The binder covered a mixed surface on its target, a Cytophagales protein annotated as 3-methyl-2-oxobutanoate hydroxymethyltransferase. A helix and the loop after it offered a largely nonpolar patch, while nearby strands and loops carried lysines and arginines. The binder was a minibinder of 94 residues. Nothing here was measured in an experiment: structures and binding effects alike were computed.

Target sequence, possibly a single domain: MKKIFFVFIFTIGFSKTTFAQTEEAQIKKTIETFFEGMYKRDTILLKSVLHKDCSLNSVNIKPNQAASQKSESMAGFLKSISSIPANVALEERLMGHKIQIDEALAIDWTPYEFYVNQKLSHQGTNVFTLTKTENTWKIFAIIDTRKR

Starting binder: EEIHIDVSGDVTVIFKGYRVEFTKDPEDNELRVRIYNKDGEEVADVTIYDDDLDGVLPFLFFNKKGNLQIFIVLDDGWALITVDEDDNVTAKKF

Backbone model:
């Protein structure tokens, strides 16, 4: 008869680690929901995770040329996503997350590959900037590099 | 069903009775798309500006309404050309 009383000592350093893991999980879920909205052409779902003042920018990288930058309005982005025919499959493959959090501010650095109908279109890195409003993380800026 | 095309040069595609010609003009950064219907008549002559023609990816398919659609991934966005059964053509860039 073995009576082993293990007192669960899960509280040492636990609250700080649990807080960071909980916030990171929420941030990843916000980003996953953003891509789900893109794949489904669901502009309601997209708006649910985008801050109303979210900025959208891209940095185009081409061999032997200076990098170029482009900005896109949220209305233009939503219109362009909703215009993609249902027969076109979109897939963004994220190669990891590097998340840093300061209170109601977060960034997520995500290397990626973007596919259209299983053909590589471009690749690069996303930088998501998120803000926490009313206990919910929303995307406040997206800047990516695009390389072909 | 869909077809994707590698437009490394000038390409002509026969797709379910349509003939679609892709012509690159890299000096002017233009992609020309000419579409001929099943009777051989030219129904579209669309020119699309793009900063990097080497990255252009066109996909051809019919939608549920039976319209020919040409979805073209561009360096900065995409274009969609639609030809309906009455040969009415729309072309939009996003």
């Amino acid at each position: 008869m073995k009576k082993i009383f293990f007192v669960f000592i899960f509280t040492i350093g636990f609250s700080k680690t649990t807080f960071a893991q909980t916030e990171e999980a929420q941030i990843k879920k916000t980003i996953e929901t953003f891509f789900e909205g893109m794949y489904k052409r669901d502009t309601i779902l997209l708006k649910s995770v985008l801050h109303k003042d979210c900025s959208l920018n891209s940095v185009n990288i081409k061999p032997n040329q200076a990098a170029s930058q482009k900005s896109e309005s949220m209305a233009g982005f939503l219109k362009s996503i909703s215009s993609i025919p249902a027969n076109v499959a979109l897939e963004e493959r994220l190669m990891g997350h590097k998340i840093q959090i300061d209170e109601a501010l977060a960034i997520d650095w995500t290397p990626y590959e973007f596919y259209v109908n299983q053909k590589l279109s471009h690749q690069g890195t996303n930088v998501f900037t998120l803000t926490k409003t009313e206990n919910t993380w929303k995307i406040f800026a997206i800047i990516d590099t695009r390389k072909r | 069903e869909e077809i994707h095309i590698d437009v490394s040069g000038d390409v002509t595609v026969i797709f379910k009775g349509y003939r679609v010609e892709f012509t690159k003009d890299p000096e002017d950064n233009e992609l020309r798309v000419r579409i001929y219907n099943k009777d051989g008549e030219e129904v579209a002559d669309v020119t699309i500006y793009d900063d990097d023609l080497d990255g252009v990816l066109p996909f051809l398919f019919f939608n549920k309404k039976g319209n020919l659609q040409i979805f073209i991934v561009l360096d900065d966005g995409w274009a969609l050309i639609t030809v309906d059964e009455d040969d009415n053509v729309t072309a939009k860039k996003f």

Initially, the binder's Phe61, Phe71, Trp78, Leu80 and Phe94 covered the target from Ser80 to Val88. Binder Phe59 and Val73 met target Val116, and binder Asp51, Asp75 and Asp76 formed salt bridges with the basic side chains. Each variant was made from, and compared with, the best design so far, called the working design. All substitutions were in the binder.

The W78T variant was predicted to lose affinity for the target. The tryptophan had rested against target Ser80, Ile81 and Ile84 and formed a hydrogen bond with Ser83. Threonine kept no steady contact, probably because it was too short to reach a helix that the broad indole ring could span. Trp78 was retained.

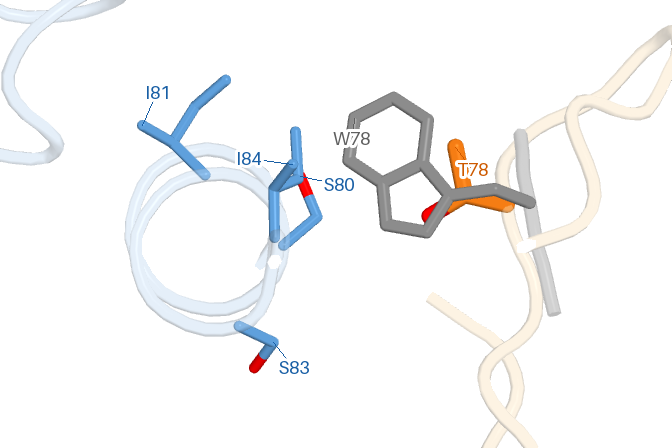
W78T beside target Ser80, Ile81, Ser83 and Ile84, with the old side chain gray, the new one orange and target residues blue. Throughout, dashed lines are the polar contacts of just the one model drawn; a bond that most other predictions lack is treated as absent in the text.

With F59H, the binder was expected to bind less avidly. Phenylalanine had lain across target Val116, Asn117 and Lys119, whereas histidine met only Val116, and binder Asp75 lost its backbone hydrogen bond to target Arg148. The smaller, more polar ring seemed a poorer cover for the hydrocarbon parts of this site, and it was not kept.

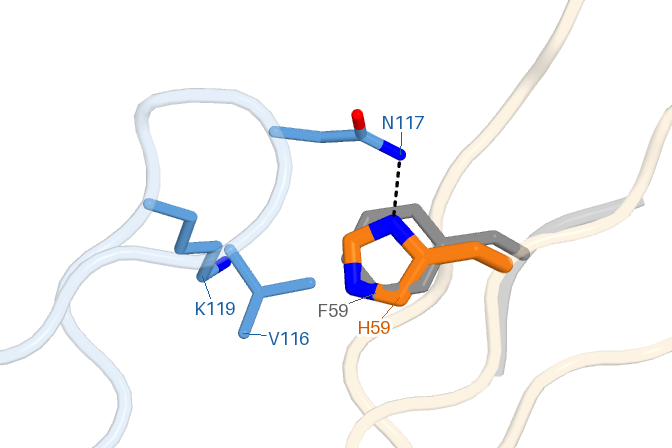
F59H with target Val116, Asn117 and Lys119.

The variant combining E2K and D75E was modelled to associate more readily, and it became the working design. Lys2 preserved the hydrogen bond to target Asn117, packed against that residue and added a bond to the backbone of Asn87. Glu75 kept the salt bridge to target Lys62 but now merely leaned on Arg148, which paired with binder Asp50 instead and lost its backbone hydrogen bond with binder Leu74. Either substitution, or both, could have supplied the gain.

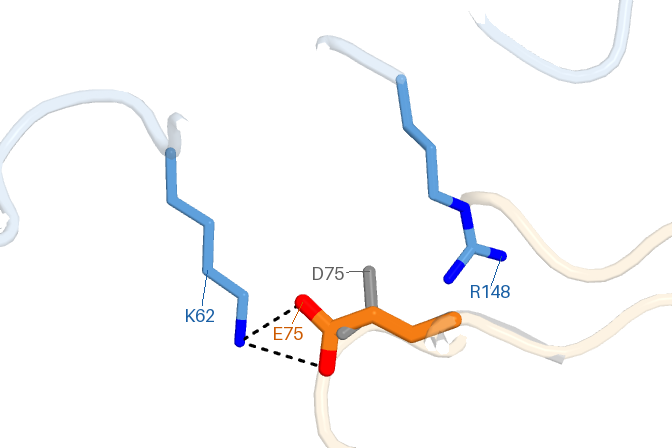
D75E with target Lys62 and Arg148.

When F61I and L80P were introduced together, the predicted interaction suffered greatly. Phe61 had covered target Pro85, Asn87 and Val88, and Leu80 had touched Pro85. The variant could not be placed reliably on the target, so its contacts were unknown, and it was discarded. Proline lacks the amide hydrogen used in strand pairing and may have disturbed the binder's sheet, although loss of the aromatic ring could also have mattered.

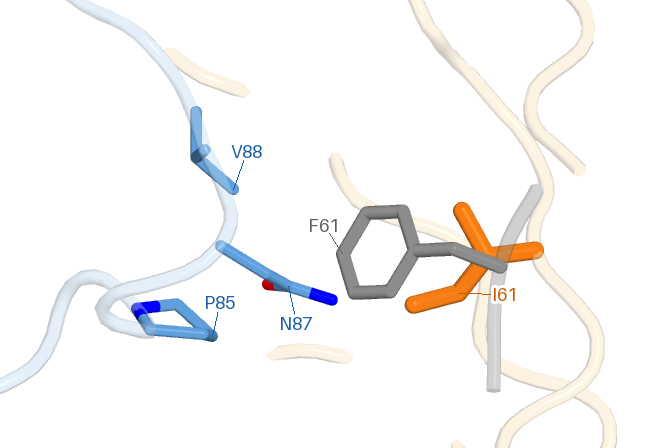
F61I with target Pro85, Asn87 and Val88.

The variant carrying V56D and L74W was predicted to lose much of its affinity and was set aside. Both original residues had only grazed target Arg148; Asp56 had no steady partner, and Trp74 just brushed target Ser121. Despite new contacts elsewhere, Arg148 lost its salt bridge with binder Asp50 and its backbone hydrogen bond with binder Gly55, and binder Phe59 left target Lys119. The harm therefore appeared to be indirect.

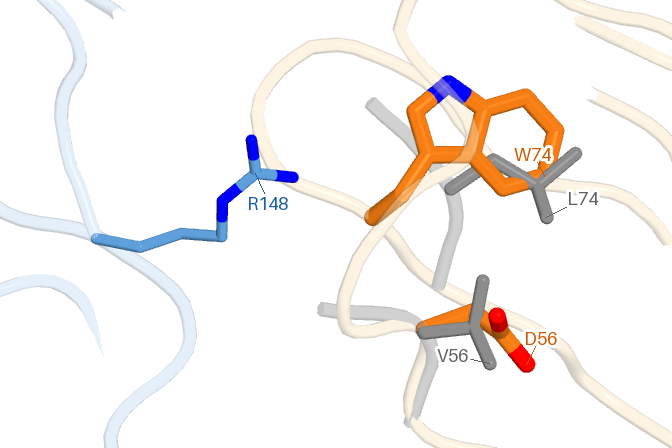
L74W and V56D with target Arg148.

With D52E and F62Y, the binder was expected to hold the target less avidly, and neither was kept. The longer acid at position 52 traded a marginal contact with target Arg148 for one with Lys62, and Tyr62 lacked the backbone hydrogen bond that Phe62 had made with target Asn87. Binder Asp50 also lost its salt bridge to Arg148. New backbone bonds from binder Leu74 and Glu75 to that arginine apparently did not compensate.

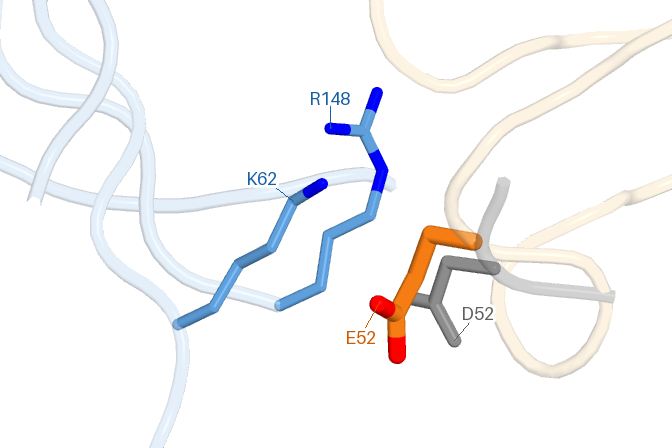
D52E with target Lys62 and Arg148.

The L74V variant was computed to associate more readily and became the working design. Leucine and valine both only skimmed target Arg148, and the one new feature, binder Lys92 approaching target Lys79, brought like charges together. The contacts thus did not explain the gain. One possibility was that valine, being branched at the beta carbon, better suited the strand in which it sat.

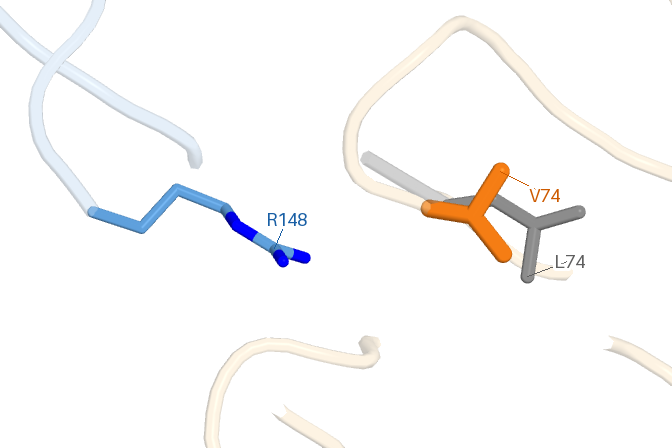
L74V with target Arg148.

On the introduction of K2V and D76N, the predicted interaction benefited, and both were carried forward. Val2 gave up the lysine's hydrogen bonds to target Asn87 and Asn117 and simply rested on Asn87. Asn76, like the aspartate before it, bonded to target Asn60 and lay against Lys70. Elsewhere, binder Leu57 gained contact with target Lys119, and binder Lys92 no longer sat near target Lys79. This comparison alone could not divide the credit.

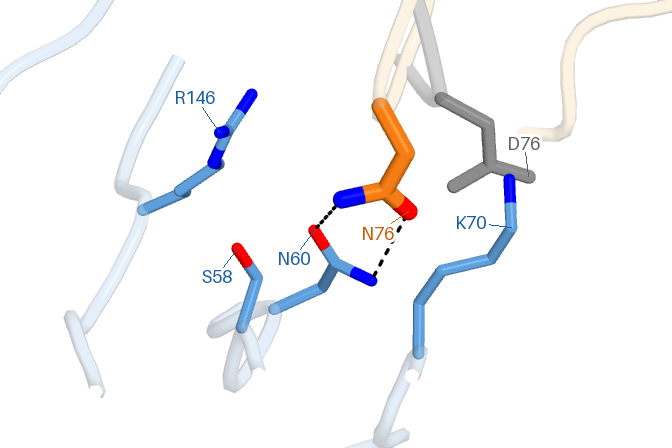
D76N with target Ser58, Asn60, Lys70 and Arg146.

The F61M variant was predicted to keep about the affinity of the working design, which stayed unchanged. Methionine held on to target Pro85 and Val88 but not Asn87. Binder Leu80 left Pro85, while a few contacts appeared elsewhere, including a hydrogen bond from binder Trp78 to target Ser83. A flexible nonpolar chain seemed able to stand in for the ring.

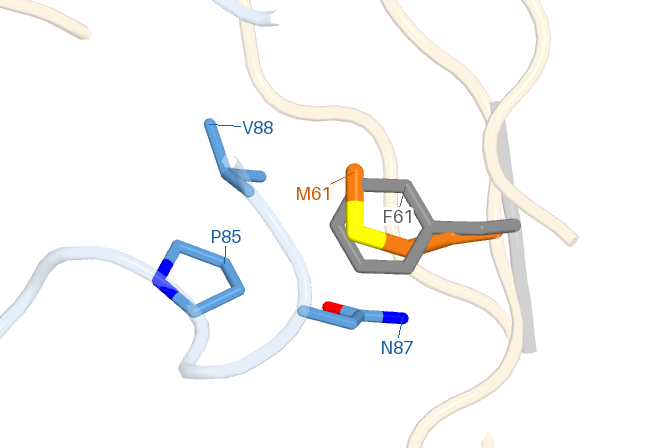
F61M with target Pro85, Asn87 and Val88.

With F61M and L80F together, the binder was expected to bind less avidly, and the pair was dropped. Phe80 touched target Pro85 as leucine had, but Met61 reached only Val88. Since F61M alone had been tolerated, the loss pointed to L80F, at least in this pairing. The bulkier ring may have crowded methionine away from the proline.

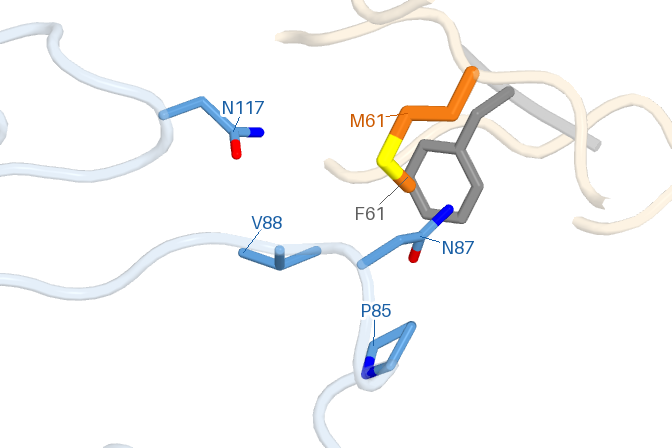
F61M with target Pro85, Asn87, Val88 and Asn117.

The variant bearing V56Y and W78H was modelled to associate far less readily and was not adopted. Tyr56 found no steady partner, and His78 scarcely reached target Ser80 and Ile84, against which tryptophan had packed. Binder Asp50 and Asp52 lost their bonds to target Arg148, and Asp52 replaced Asp51 as the partner of target Lys62. Both poorer coverage of the helix and disturbance of the binder's acidic segment were plausible causes.

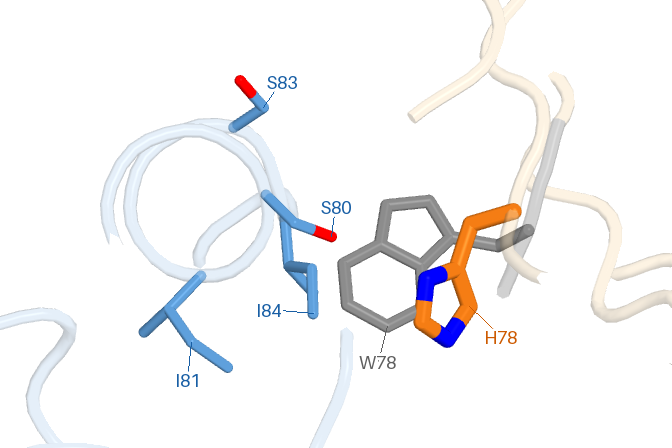
W78H with target Ser80, Ile81, Ser83 and Ile84.

After N76W, the predicted interaction was essentially unaffected, and Asn76 stayed. Tryptophan spread over target Ser58, Asn60, Ser68, Gln69 and Lys70. It lacked the asparagine's hydrogen bond to Asn60, although binder Glu75 now made one. Touching more of the target from this loop brought no evident reward.

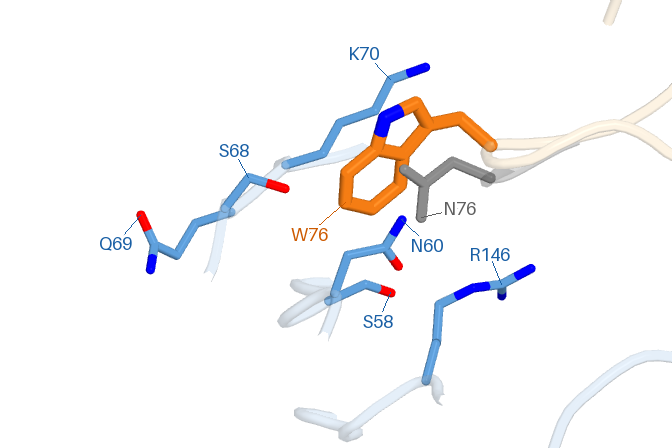
N76W with target Ser58, Asn60, Ser68, Gln69, Lys70 and Arg146.

The variant with D52A and L57A was predicted to lose a great deal of affinity and was rejected. Asp52 had made a backbone hydrogen bond with target Arg148, and Leu57 had lain against target Lys119 and Ser121; neither alanine kept a steady contact. Binder Asp50 and Gly55 also let go of Arg148, and binder Asp51 of target Lys62, suggesting that the whole segment depended on one or both of the trimmed side chains.

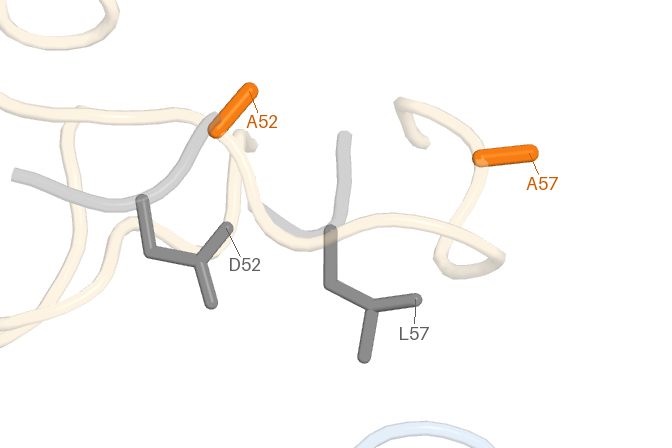
L57A and D52A, with the old binder laid onto the new pose and no target residue near enough to be drawn.

With N76T and W78I, the binder was expected to bind far less avidly, and the working design stood. Asn76 had engaged target Asn60 and Lys70, and Trp78 had covered Ser80 and Ile84, but no trustworthy arrangement emerged for the variant. Removal of the indole was the likelier cause, given the result of W78T, although the two substitutions were not separated.

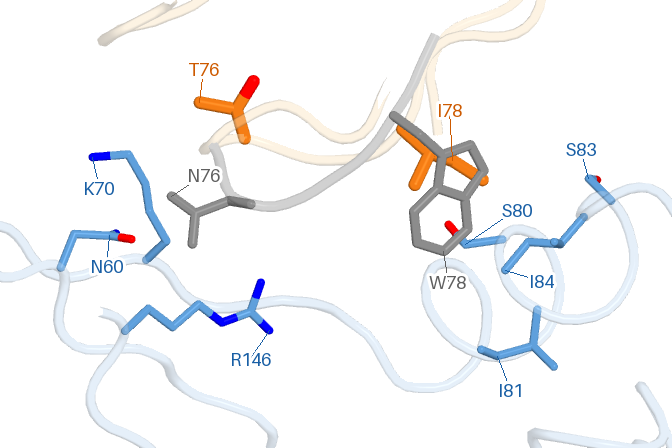
W78I and N76T with target Asn60, Lys70, Ser80, Ile81, Ser83, Ile84 and Arg146.

The L57V variant was computed to associate far less readily, so Leu57 remained. Valine still touched target Lys119 but no longer reached Ser121. Binder Asp50 and Gly55 lost their bonds to target Arg148, and binder Asp51 switched from target Lys62 to Lys70. Leucine's extra reach probably helped to seat the neighbouring acidic segment. The same exchange had been favorable at position 74, so a preference for strands could not alone decide where valine belonged.

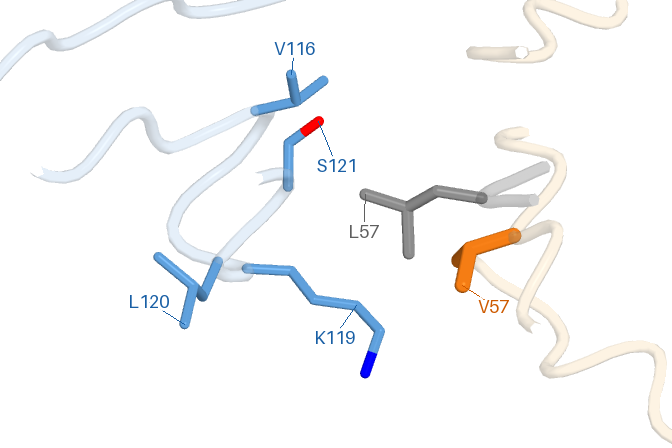
L57V with target Val116, Lys119, Leu120 and Ser121.

When F59V was combined with V73A, the predicted interaction suffered severely, and neither was kept. Both original side chains had packed against target Val116, with Phe59 also covering Asn117 and Lys119. Val59 only grazed Val116 and Asn117, while Ala73 made glancing contact with target Ser121 and Arg148. New hydrogen bonds from binder His4 and Trp78 apparently could not replace the lost nonpolar packing.

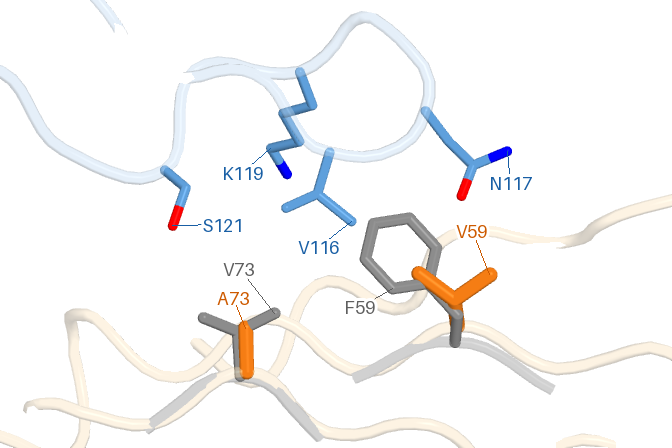
F59V and V73A with target Val116, Asn117, Lys119 and Ser121.

The N76D variant was predicted to keep roughly the affinity of the working design and did not replace it. Aspartate still lay against target Lys70, exchanging the hydrogen bond to Asn60 for a salt bridge with that lysine. Because this reversal made little difference, the earlier gain from K2V and D76N probably owed more to Val2.

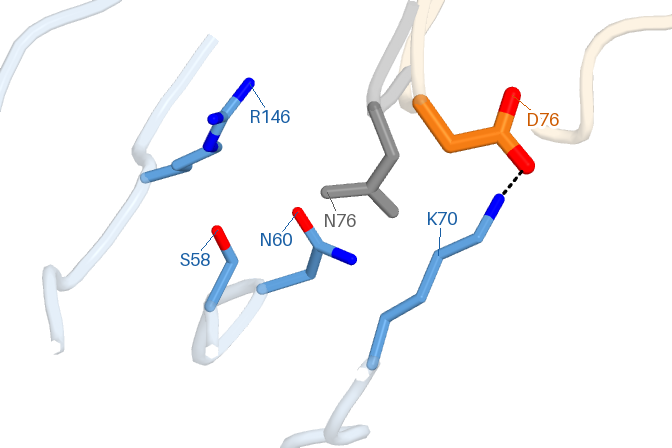
N76D with target Ser58, Asn60, Lys70 and Arg146.

The best design overall differed from the start by E2V, L74V, D75E and D76N. It was predicted to bind far better than the starting binder, and its interface was modelled with confidence.

Final binder: EVIHIDVSGDVTVIFKGYRVEFTKDPEDNELRVRIYNKDGEEVADVTIYDDDLDGVLPFLFFNKKGNLQIFIVVENGWALITVDEDDNVTAKKF

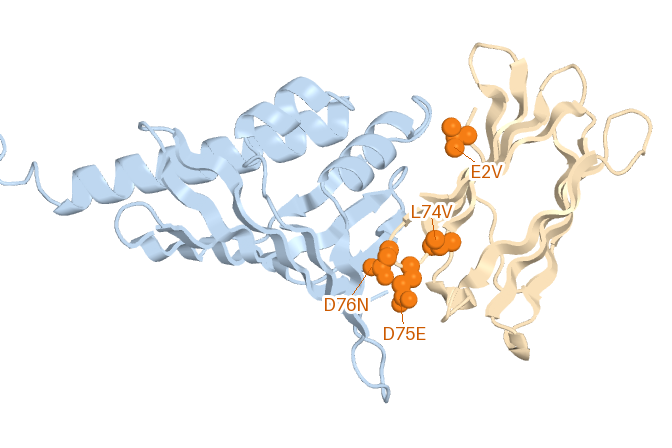
The whole final complex, with the target pale blue, the binder pale orange and the side chains that differ from the start as orange spheres.

Taken together, the predictions favored substantial nonpolar side chains on the binder's strands. Trp78 suited target Ser80 and Ile84, Phe59 and Val73 covered target Val116, and Leu57 spanned target Lys119 and Ser121. Over target Pro85 and Val88, binder position 61 accepted phenylalanine or methionine when position 80 was leucine. Binder Phe71 and Phe94 also packed against the target but were never varied.

The basic part of the target was best matched by acids, with binder Asp50, Asp51 and Glu75 pairing with target Arg148 and Lys62, supported by backbone hydrogen bonds at binder Asp52 and Gly55. Once the Asp50 salt bridge had formed, every variant modelled as losing it fared worse. Valine was favored at binder positions 74 and, probably, 2, whereas position 76 accepted asparagine, aspartate or tryptophan. The predictions argued against smaller side chains at binder positions 57, 59 and 78. Less certainly, because the substitutions came in pairs, they also argued against proline or phenylalanine at 80, charge or bulk at 56, replacement of Asp52, alanine at 73 and tryptophan at 74.